# Editing a nanobody against a Micrococcaceae FeS assembly SUF system protein

A tryptophan, flanked on its strand by a glutamate and an arginine, marks this site on the FeS assembly SUF system protein from Micrococcaceae. Acidic helical residues lie alongside it.

Target sequence: MTETVQARPSQEEIEEVLKEVIDPELGVNIVDLGLLYGMRWDDNGVLILDLTLTTAACPLQDVIEEQVEANLDSVVAEWRVNWVWMPPWDPNALLRTVAI

Starting nanobody, numbered sequentially along the chain: QVQLVESGGGLVQTGGSLRLSCAASGRTSDIKKMGWFRQAPGKEREFVSSIKLKNGGTFYANSVKGRFTISRDNAKNTVYLQMNSLKAEDTAVYYCAASDRAGGSFIDPTDINYWGQGTQVTVSS

Here is the predicted structure of the unmutated complex.
């Protein structure tokens, strides 16, 4: 293997890890709820997670971030959450997820 | 609610070593990461190194990898920066930094909640 970031998990691997992170109000993981708007690696090698919430409440941000930490810290060396409020979370994302 | 106090700075010759210490006091149970930034005259404050207090994971700026080592003593709420093979370009004020947010990057100074007052490191030839 080369010196490329092989320790960089794929987007699919990161999404699978994030399915362990549960929205405490709805009891569904944040990926299936559509709370993960995107992810990207910055120029410093930090994984940026674009997350939103079903409601804008500061205690929920802390709860979600701590679950991400518990599941992602062993997989990604440096990451952060970018909280995104636009567009607002669409409750129809839950209906599409549940319909599977 | 957190105070950070640096020590260990000073004057050292090129190729020498210094060990910086940063003791945290106050409401330290919320701190997730600690580390170091530095600022040389006429330059912006730049990231040097960080350590995650829960699992000991470390991260280094490329300019210091292999020369600097960050470590921690959680019982004393203290982190250390061992600086070896010092170069003139390492001359700067070194600031201890701490973050209480799990999801924040330590590299970005806007994610830092607490700063120390700084300690001067001068590397002379």
């Amino acid at each position: 293997m080369t010196e490329t970031v092989q320790a960089r998990p794929s987007q699919e691997e990161i999404e699978e890890v994030l399915k362990e992170v549960i929205d405490p109000e709805l009891g569904v993981n944040i990926v299936d709820l559509g709370l993960l708007y995107g992810m990207r690696w910055d120029d410093n090698g930090v994984l940026i997670l674009d997350l939103t919430l079903t409601t804008a409440a500061c205690p929920l941000q802390d709860v979600i971030e701590e679950q991400v930490e518990a599941n992602l810290d062993s997989v990604v060396a440096e990451w952060r959450v970018n909280w995104v409020w636009m567009p607002p979370w669409d409750p129809n994302a839950l209906l599409r997820t549940v319909a599977i | 609610q957190v105070q950070l106090v640096e020590s260990g700075g000073g004057l050292v010759q090129t190729g020498g070593s210094l060990r910086l210490s940063c003791a945290a006091s106050g409401r330290t149970s919320d701190i997730k990461k600690m580390g170091w930034f530095r600022q040389a005259p006429g330059k912006e404050r730049e990231f040097v190194s960080s350590i995650k207090l829960k699992n000991g994971g470390t991260f280094y700026a490329n300019s210091v990898k292999g020369r600097f080592t960050i470590s921690r003593d959680n019982a004393k709420n203290t982190v250390y920066l061992q600086m070896n093979s010092l170069k003139a370009e390492d001359t700067a004020v070194y600031y201890c930094a701490a973050s209480d947010r799990a999801g924040g990057s330590f590299i970005d100074p806007t994610d830092i909640n607490y700063w120390g007052q700084g300690t001067q490191v001068t590397v002379s030839s």

Every structure and binding outcome here was computed, with no affinity measurement behind it.

At the start, binder Lys32 and Lys33 in CDR1 and Lys52 in CDR2 paired with target carboxylates, while CDR3 hydrogen-bonded to the strand bearing target Trp79. Each round edited the best nanobody so far, called the working design.

## Round 1: Val101 and Thr107

Valine in place of Arg101 and threonine in place of Ile107, both in CDR3, came out about level in the prediction and were not kept. Valine gave up a salt bridge to target Glu65 and a hydrogen bond to target Val81, while packing at binder position 107 moved from target Asn44 to Val46. Either the arginine was dispensable or threonine compensated.

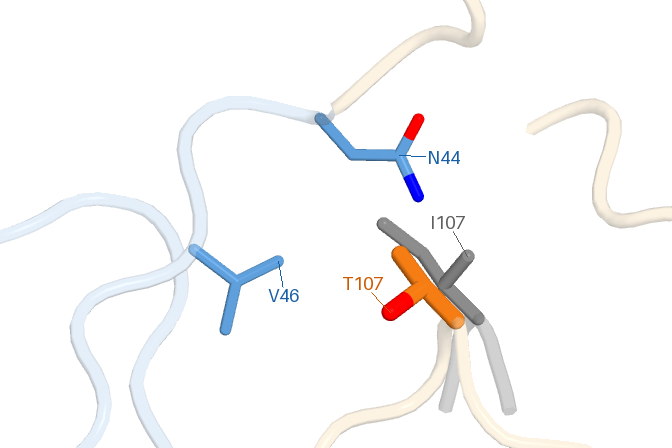
Threonine (orange) in place of Ile107 (gray), with target Asn44 and Val46 in blue. The close-ups each come from a single predicted structure, whose polar contacts are dashed; a bond that most other predictions lack is treated as absent in the text.

## Round 2: Lys105 and Tyr106

With lysine in place of Ser105 and tyrosine in place of Phe106, the nanobody underperformed in silico, and both edits were dropped. The original CDR3 pair had rested against target Arg80 and made a backbone hydrogen bond to target Glu78. Lysine might be unwelcome beside an arginine, but no reliable pose emerged to check this.

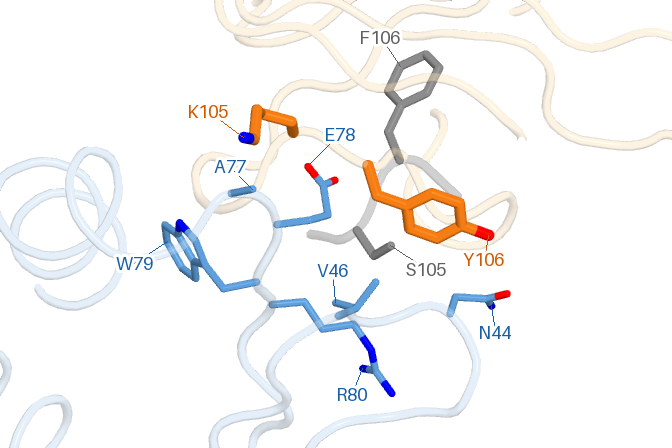
Lysine in place of Ser105 and tyrosine in place of Phe106, overlaid on the earlier pose near target Glu78 and Arg80.

## Round 3: Arg52 and Tyr101

Arginine in place of Lys52 and tyrosine in place of Arg101 were expected to hurt binding and were set aside. Lys52 had engaged both target Asp73 and the target backbone at Ala77, an arrangement that arginine's broader tip may not fit. The variant could not be placed with confidence, leaving the cause open.

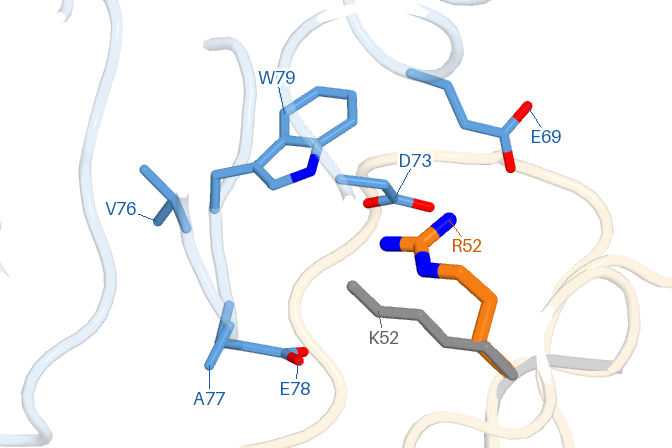
Arginine in place of Lys52, overlaid on the earlier pose near target Asp73 and Ala77.

## Round 4: Phe104 and Tyr105

Phenylalanine in place of Gly104 and tyrosine in place of Ser105 came out behind in the prediction, so the starting sequence stayed. The small originals had lain near target Trp79 and Arg80. Aromatic rings may have crowded that strand, though the new pose was uncertain.

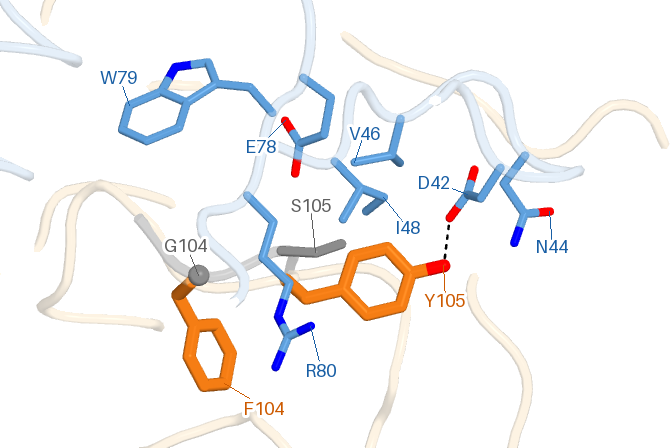
Phenylalanine in place of Gly104 and tyrosine in place of Ser105, with target Trp79 and Arg80.

## Round 5: Phe29 and Asn103

With phenylalanine in place of Ser29 and asparagine in place of Gly103, the nanobody was predicted to bind more tightly and became the working design. Glycine had reached target Glu65 and Val81 through its backbone alone. Asparagine hydrogen-bonded to both and added packing, while binder Ser105 moved from target Arg80 to Val46 and Glu78. CDR1 position 29 had no lasting contact either way, making asparagine the likelier contributor, although it was not tested alone.

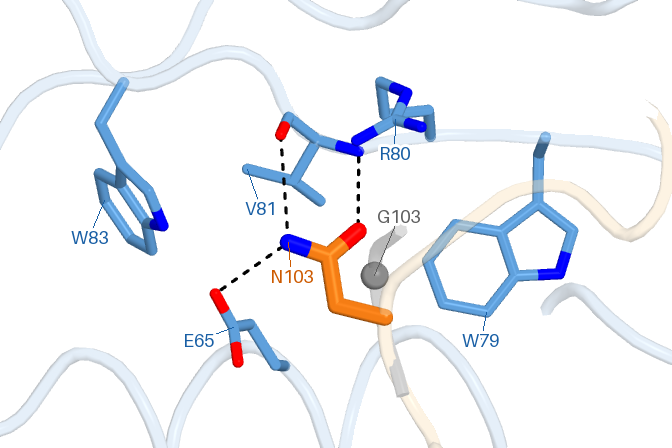
Asparagine in place of Gly103, with target Glu65 and Val81.

## Round 6: Gly100 and Arg107

Glycine in place of Asp100 and arginine in place of Ile107 outperformed the working design in silico by a wide margin, and both were carried forward. Arginine still lay against target Asn44 and formed a salt bridge with target Glu78, which binder Lys33 and Ser50 released. CDR3 position 100 made no steady contact before or after. Both edits made the loop more positive, which plausibly suited this acidic surface.

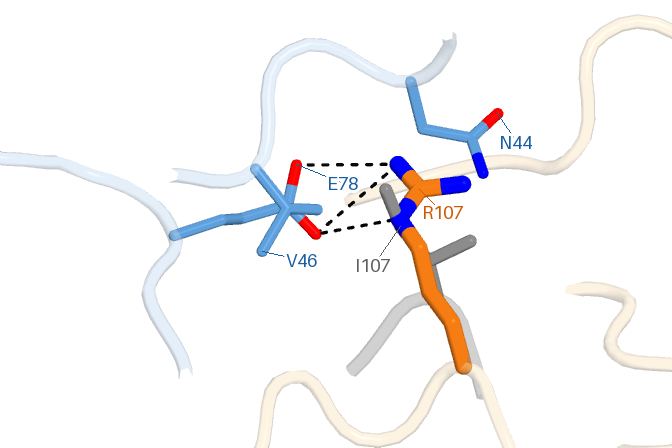
Arginine in place of Ile107, with target Asn44, Val46 and Glu78.

## Round 7: Trp53 and Gly107

Tryptophan in place of Leu53 and glycine in place of Arg107 came out far behind in the prediction and were discarded. Neither residue at CDR2 position 53 engaged the target, while glycine lost the contacts with target Asn44 and Glu78. Binder Lys33 regained that glutamate, apparently without making up the loss.

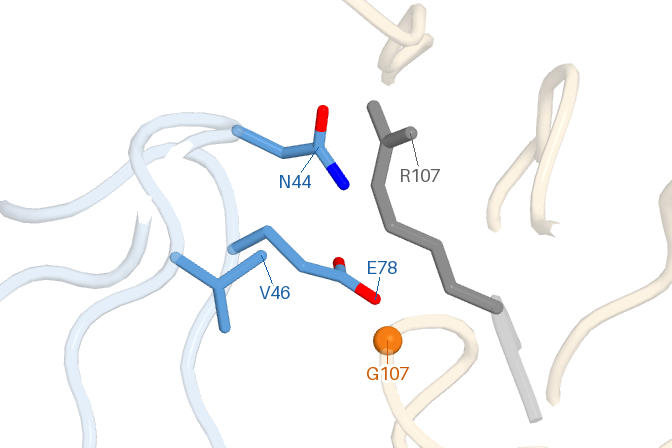
Glycine in place of Arg107, with target Asn44 and Glu78.

## Round 8: Arg33 and Arg99

Arginines in place of Lys33 and Ser99 were expected to hurt badly, and neither was kept. Binder Arg33 took over the salt bridge to target Glu78 from binder Arg107, while CDR3 position 99 remained without a partner. Extra positive charge alone did not seem to be enough.

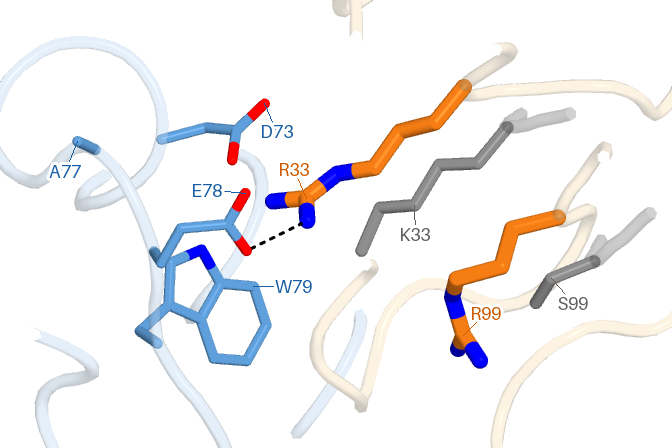
Arginines in place of Lys33 and Ser99, with target Asp73 and Glu78.

## Round 9: Arg33 and Gly111

Given arginine in place of Lys33 and glycine in place of Asp111, the nanobody was predicted to bind far more weakly, so the working design stood. Arg33 found no stable partner this time, and glycine removed a CDR3 salt bridge to target Arg80. That loss is a plausible cause, though Arg33 may share the blame.

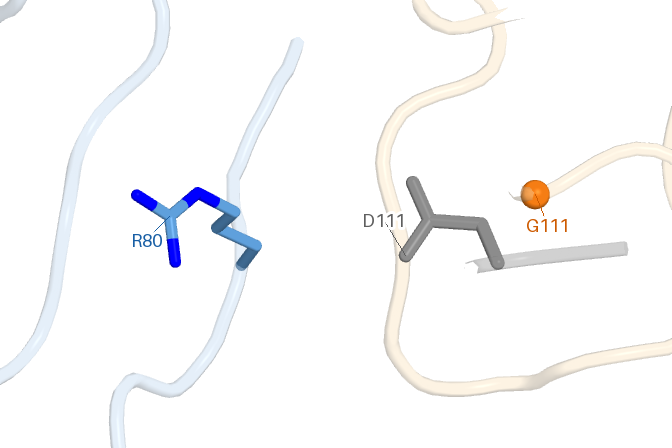
Glycine in place of Asp111, with target Arg80.

## Round 10: Asp109 and Asp112

Aspartates in place of Pro109 and Ile112 came out ahead in the prediction and joined the working design. Neither CDR3 position held a target contact before or after, but the pose shifted. Binder Lys52 gained hydrogen bonds to the target backbone at Asp73 and Val76, while some packing against target Glu65, Glu69 and Glu78 disappeared. The benefit was presumably indirect, perhaps through loop shape.

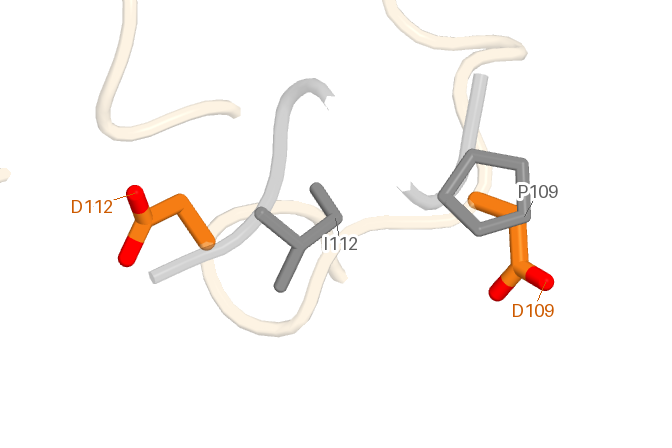
Aspartates in place of Pro109 and Ile112, with no target residue close enough to draw.

## Round 11: His52 and Tyr59

Histidine in place of Lys52 and tyrosine in place of Phe59 underperformed severely in silico and were rejected. In CDR2, lysine had paired with target Asp73 and bonded to the nearby backbone, while phenylalanine covered target Ser74 through Ala77. Shorter, mostly neutral histidine would struggle to do lysine's job, but there was no trustworthy pose to separate the edits.

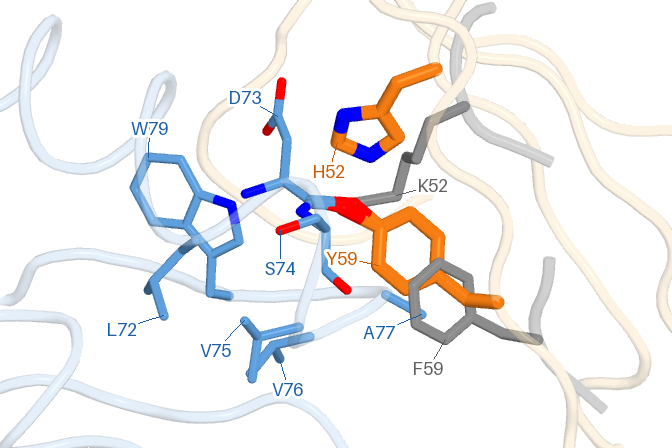
Histidine in place of Lys52 and tyrosine in place of Phe59, with target Asp73 through Ala77.

## Round 12: Ile53 and Ser103

Isoleucine in place of Leu53 and serine in place of Asn103 were expected to hurt and were left out. Binder position 53 stayed off the interface. Serine still touched target Trp79 but lost the hydrogen bond to the backbone of target Val81, perhaps for lack of reach. The salt bridge from binder Lys32 to target Glu69 also went.

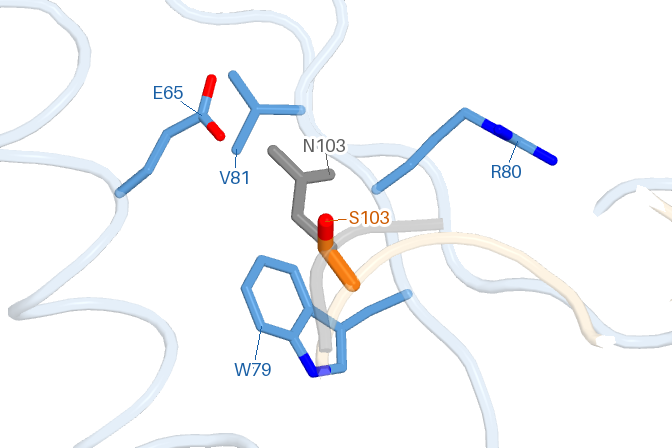
Serine in place of Asn103, with target Trp79 and Val81.

## Round 13: Asp104 and Arg105

With aspartate in place of Gly104 and arginine in place of Ser105, the design fell far behind in the prediction and was dropped. Glycine had paired backbone to backbone with target Trp79, and serine had hydrogen-bonded to target Glu78. Larger, charged residues may have disrupted this close approach, though the modelled placement was unreliable.

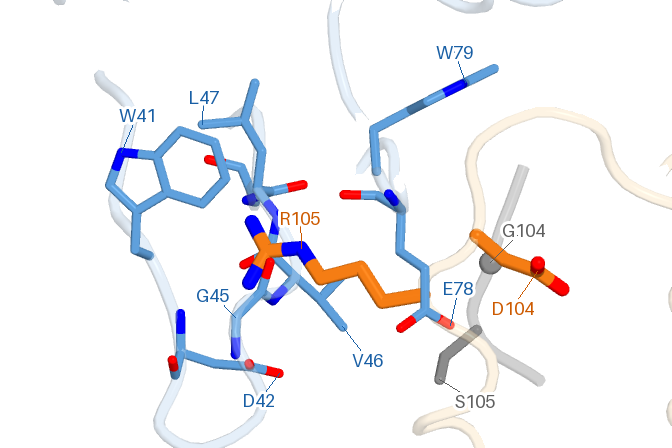
Aspartate in place of Gly104 and arginine in place of Ser105, overlaid on the earlier pose near target Glu78 and Trp79.

## Round 14: Arg103 and Asn104

Arginine in place of Asn103 and asparagine in place of Gly104 gave a nanobody predicted to bind much more weakly, which was not adopted. The backbone bond to target Trp79 survived, and arginine gained a salt bridge to target Glu65. However, the bond to target Val81 vanished, as it had with serine, and binder Phe106 stopped packing against target Glu78. Those losses may have outweighed the new charge pair.

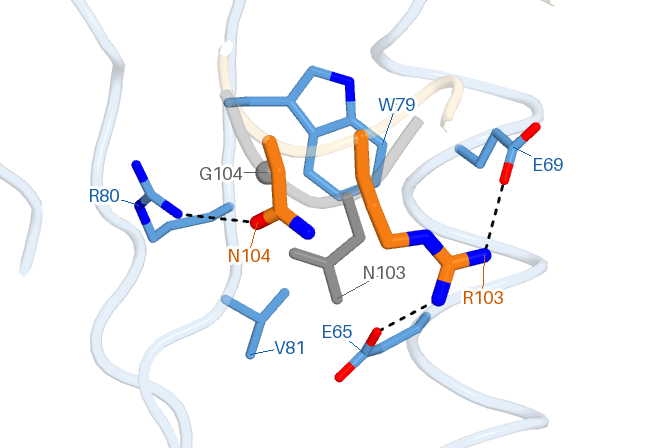
Arginine in place of Asn103 and asparagine in place of Gly104, with target Glu65, Trp79 and Val81.

## Round 15: Arg102 and Thr105

Arginine in place of Ala102 and threonine in place of Ser105 underperformed in silico and were not retained. Where alanine had simply touched target Glu69, arginine formed a salt bridge and spread over target Glu65, Glu66 and Trp79. Threonine traded serine's hydrogen bond for packing on target Val46 and Glu78. Meanwhile, binder Gly104 lost its backbone bond to target Trp79, suggesting that the broader contact came at the expense of strand pairing.

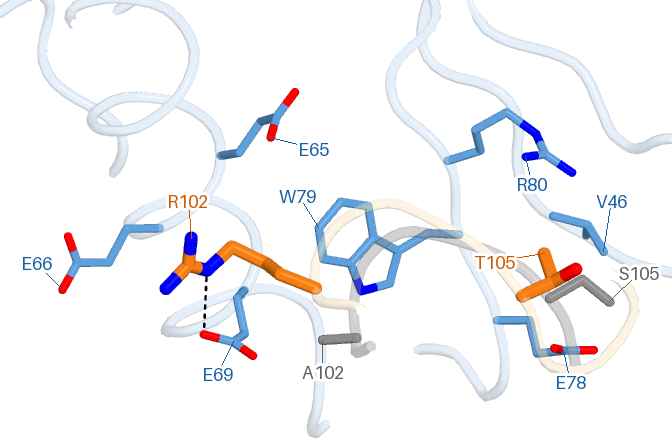
Arginine in place of Ala102 and threonine in place of Ser105, with target Val46, Glu69, Glu78 and Trp79.

## Round 16: Thr55 and Ser108

Threonine in place of Asn55 and serine in place of Asp108 were expected to hurt greatly, leaving the working design unchanged. Asn55 in CDR2 had leaned on target Ser74, and Asp108 in CDR3 had paired with target Arg80. Serine cannot supply that charge, but without a dependable pose this explanation remained tentative.

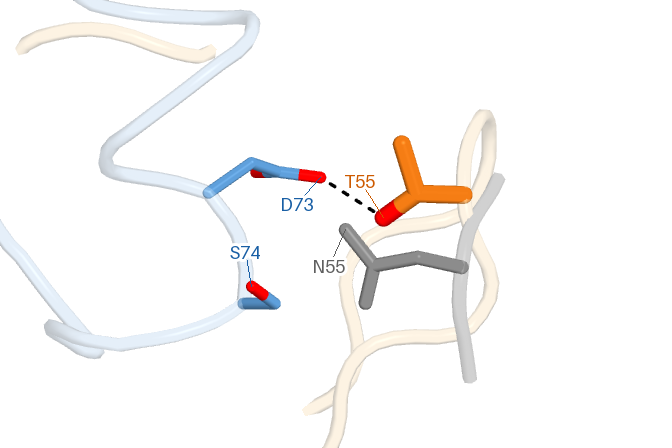
Threonine in place of Asn55, with target Asp73 and Ser74.

## Round 17: Arg33 and Ile104

Arginine in place of Lys33 and isoleucine in place of Gly104 came out far behind in the prediction and were discarded. Lys33 had only grazed target Glu78, whereas Gly104 had bonded to the backbone of target Trp79. A branched side chain may have distorted the loop, although no convincing pose emerged and Arg33 had also featured in earlier losses.

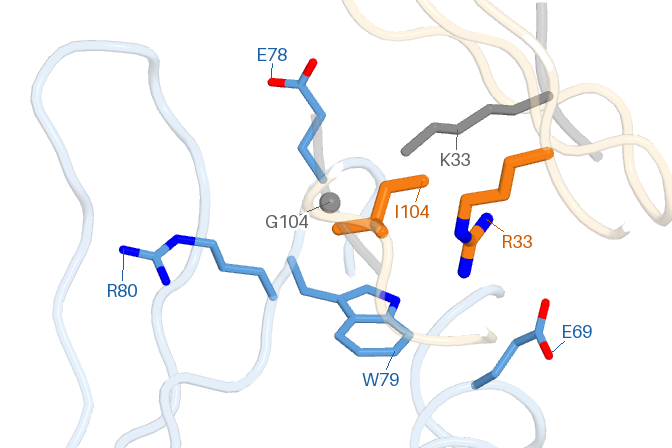
Arginine in place of Lys33 and isoleucine in place of Gly104, with target Glu78 and Trp79.

## The final design and what this target wants

The best design came from round 10 and was predicted to bind far more tightly than the start, with a confidently modelled interface. Its new residues were Phe29, Gly100, Asn103, Arg107, Asp109 and Asp112.

Final sequence: QVQLVESGGGLVQTGGSLRLSCAASGRTFDIKKMGWFRQAPGKEREFVSSIKLKNGGTFYANSVKGRFTISRDNAKNTVYLQMNSLKAEDTAVYYCAASGRANGSFRDDTDDNYWGQGTQVTVSS

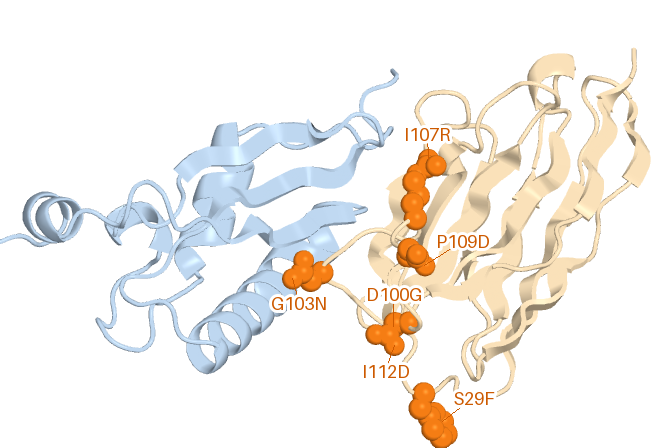
The final complex, with the target pale blue, the binder pale orange and the side chains changed from the start as orange spheres.

The predictions favor a CDR3 that lies close along the target strand: asparagine at 103 to reach the backbone of target Val81, glycine at 104 against target Trp79, and serine at 105 and phenylalanine at 106 on target Glu78. They also favor a small residue at 102, an acid at 108 facing target Arg80, and arginine at 107, although in the final pose that arginine only packed against target Asn44.

Outside CDR3, the favored binder offers Lys32 to target Glu69, Lys52 to target Asp73 and the adjacent backbone, and Asn55 and Phe59 to the stretch beginning at target Ser74. Framework Lys65 rests on target Val5 and Gln6.

Because the edits came in pairs, these individual preferences are inferences. With that caveat, the predictions argue against enlarging binder positions 104 and 105, replacing Lys52, putting arginine at 33, removing the acids at 108 or 111, or gaining a salt bridge at the cost of a hydrogen bond to the target strand's backbone.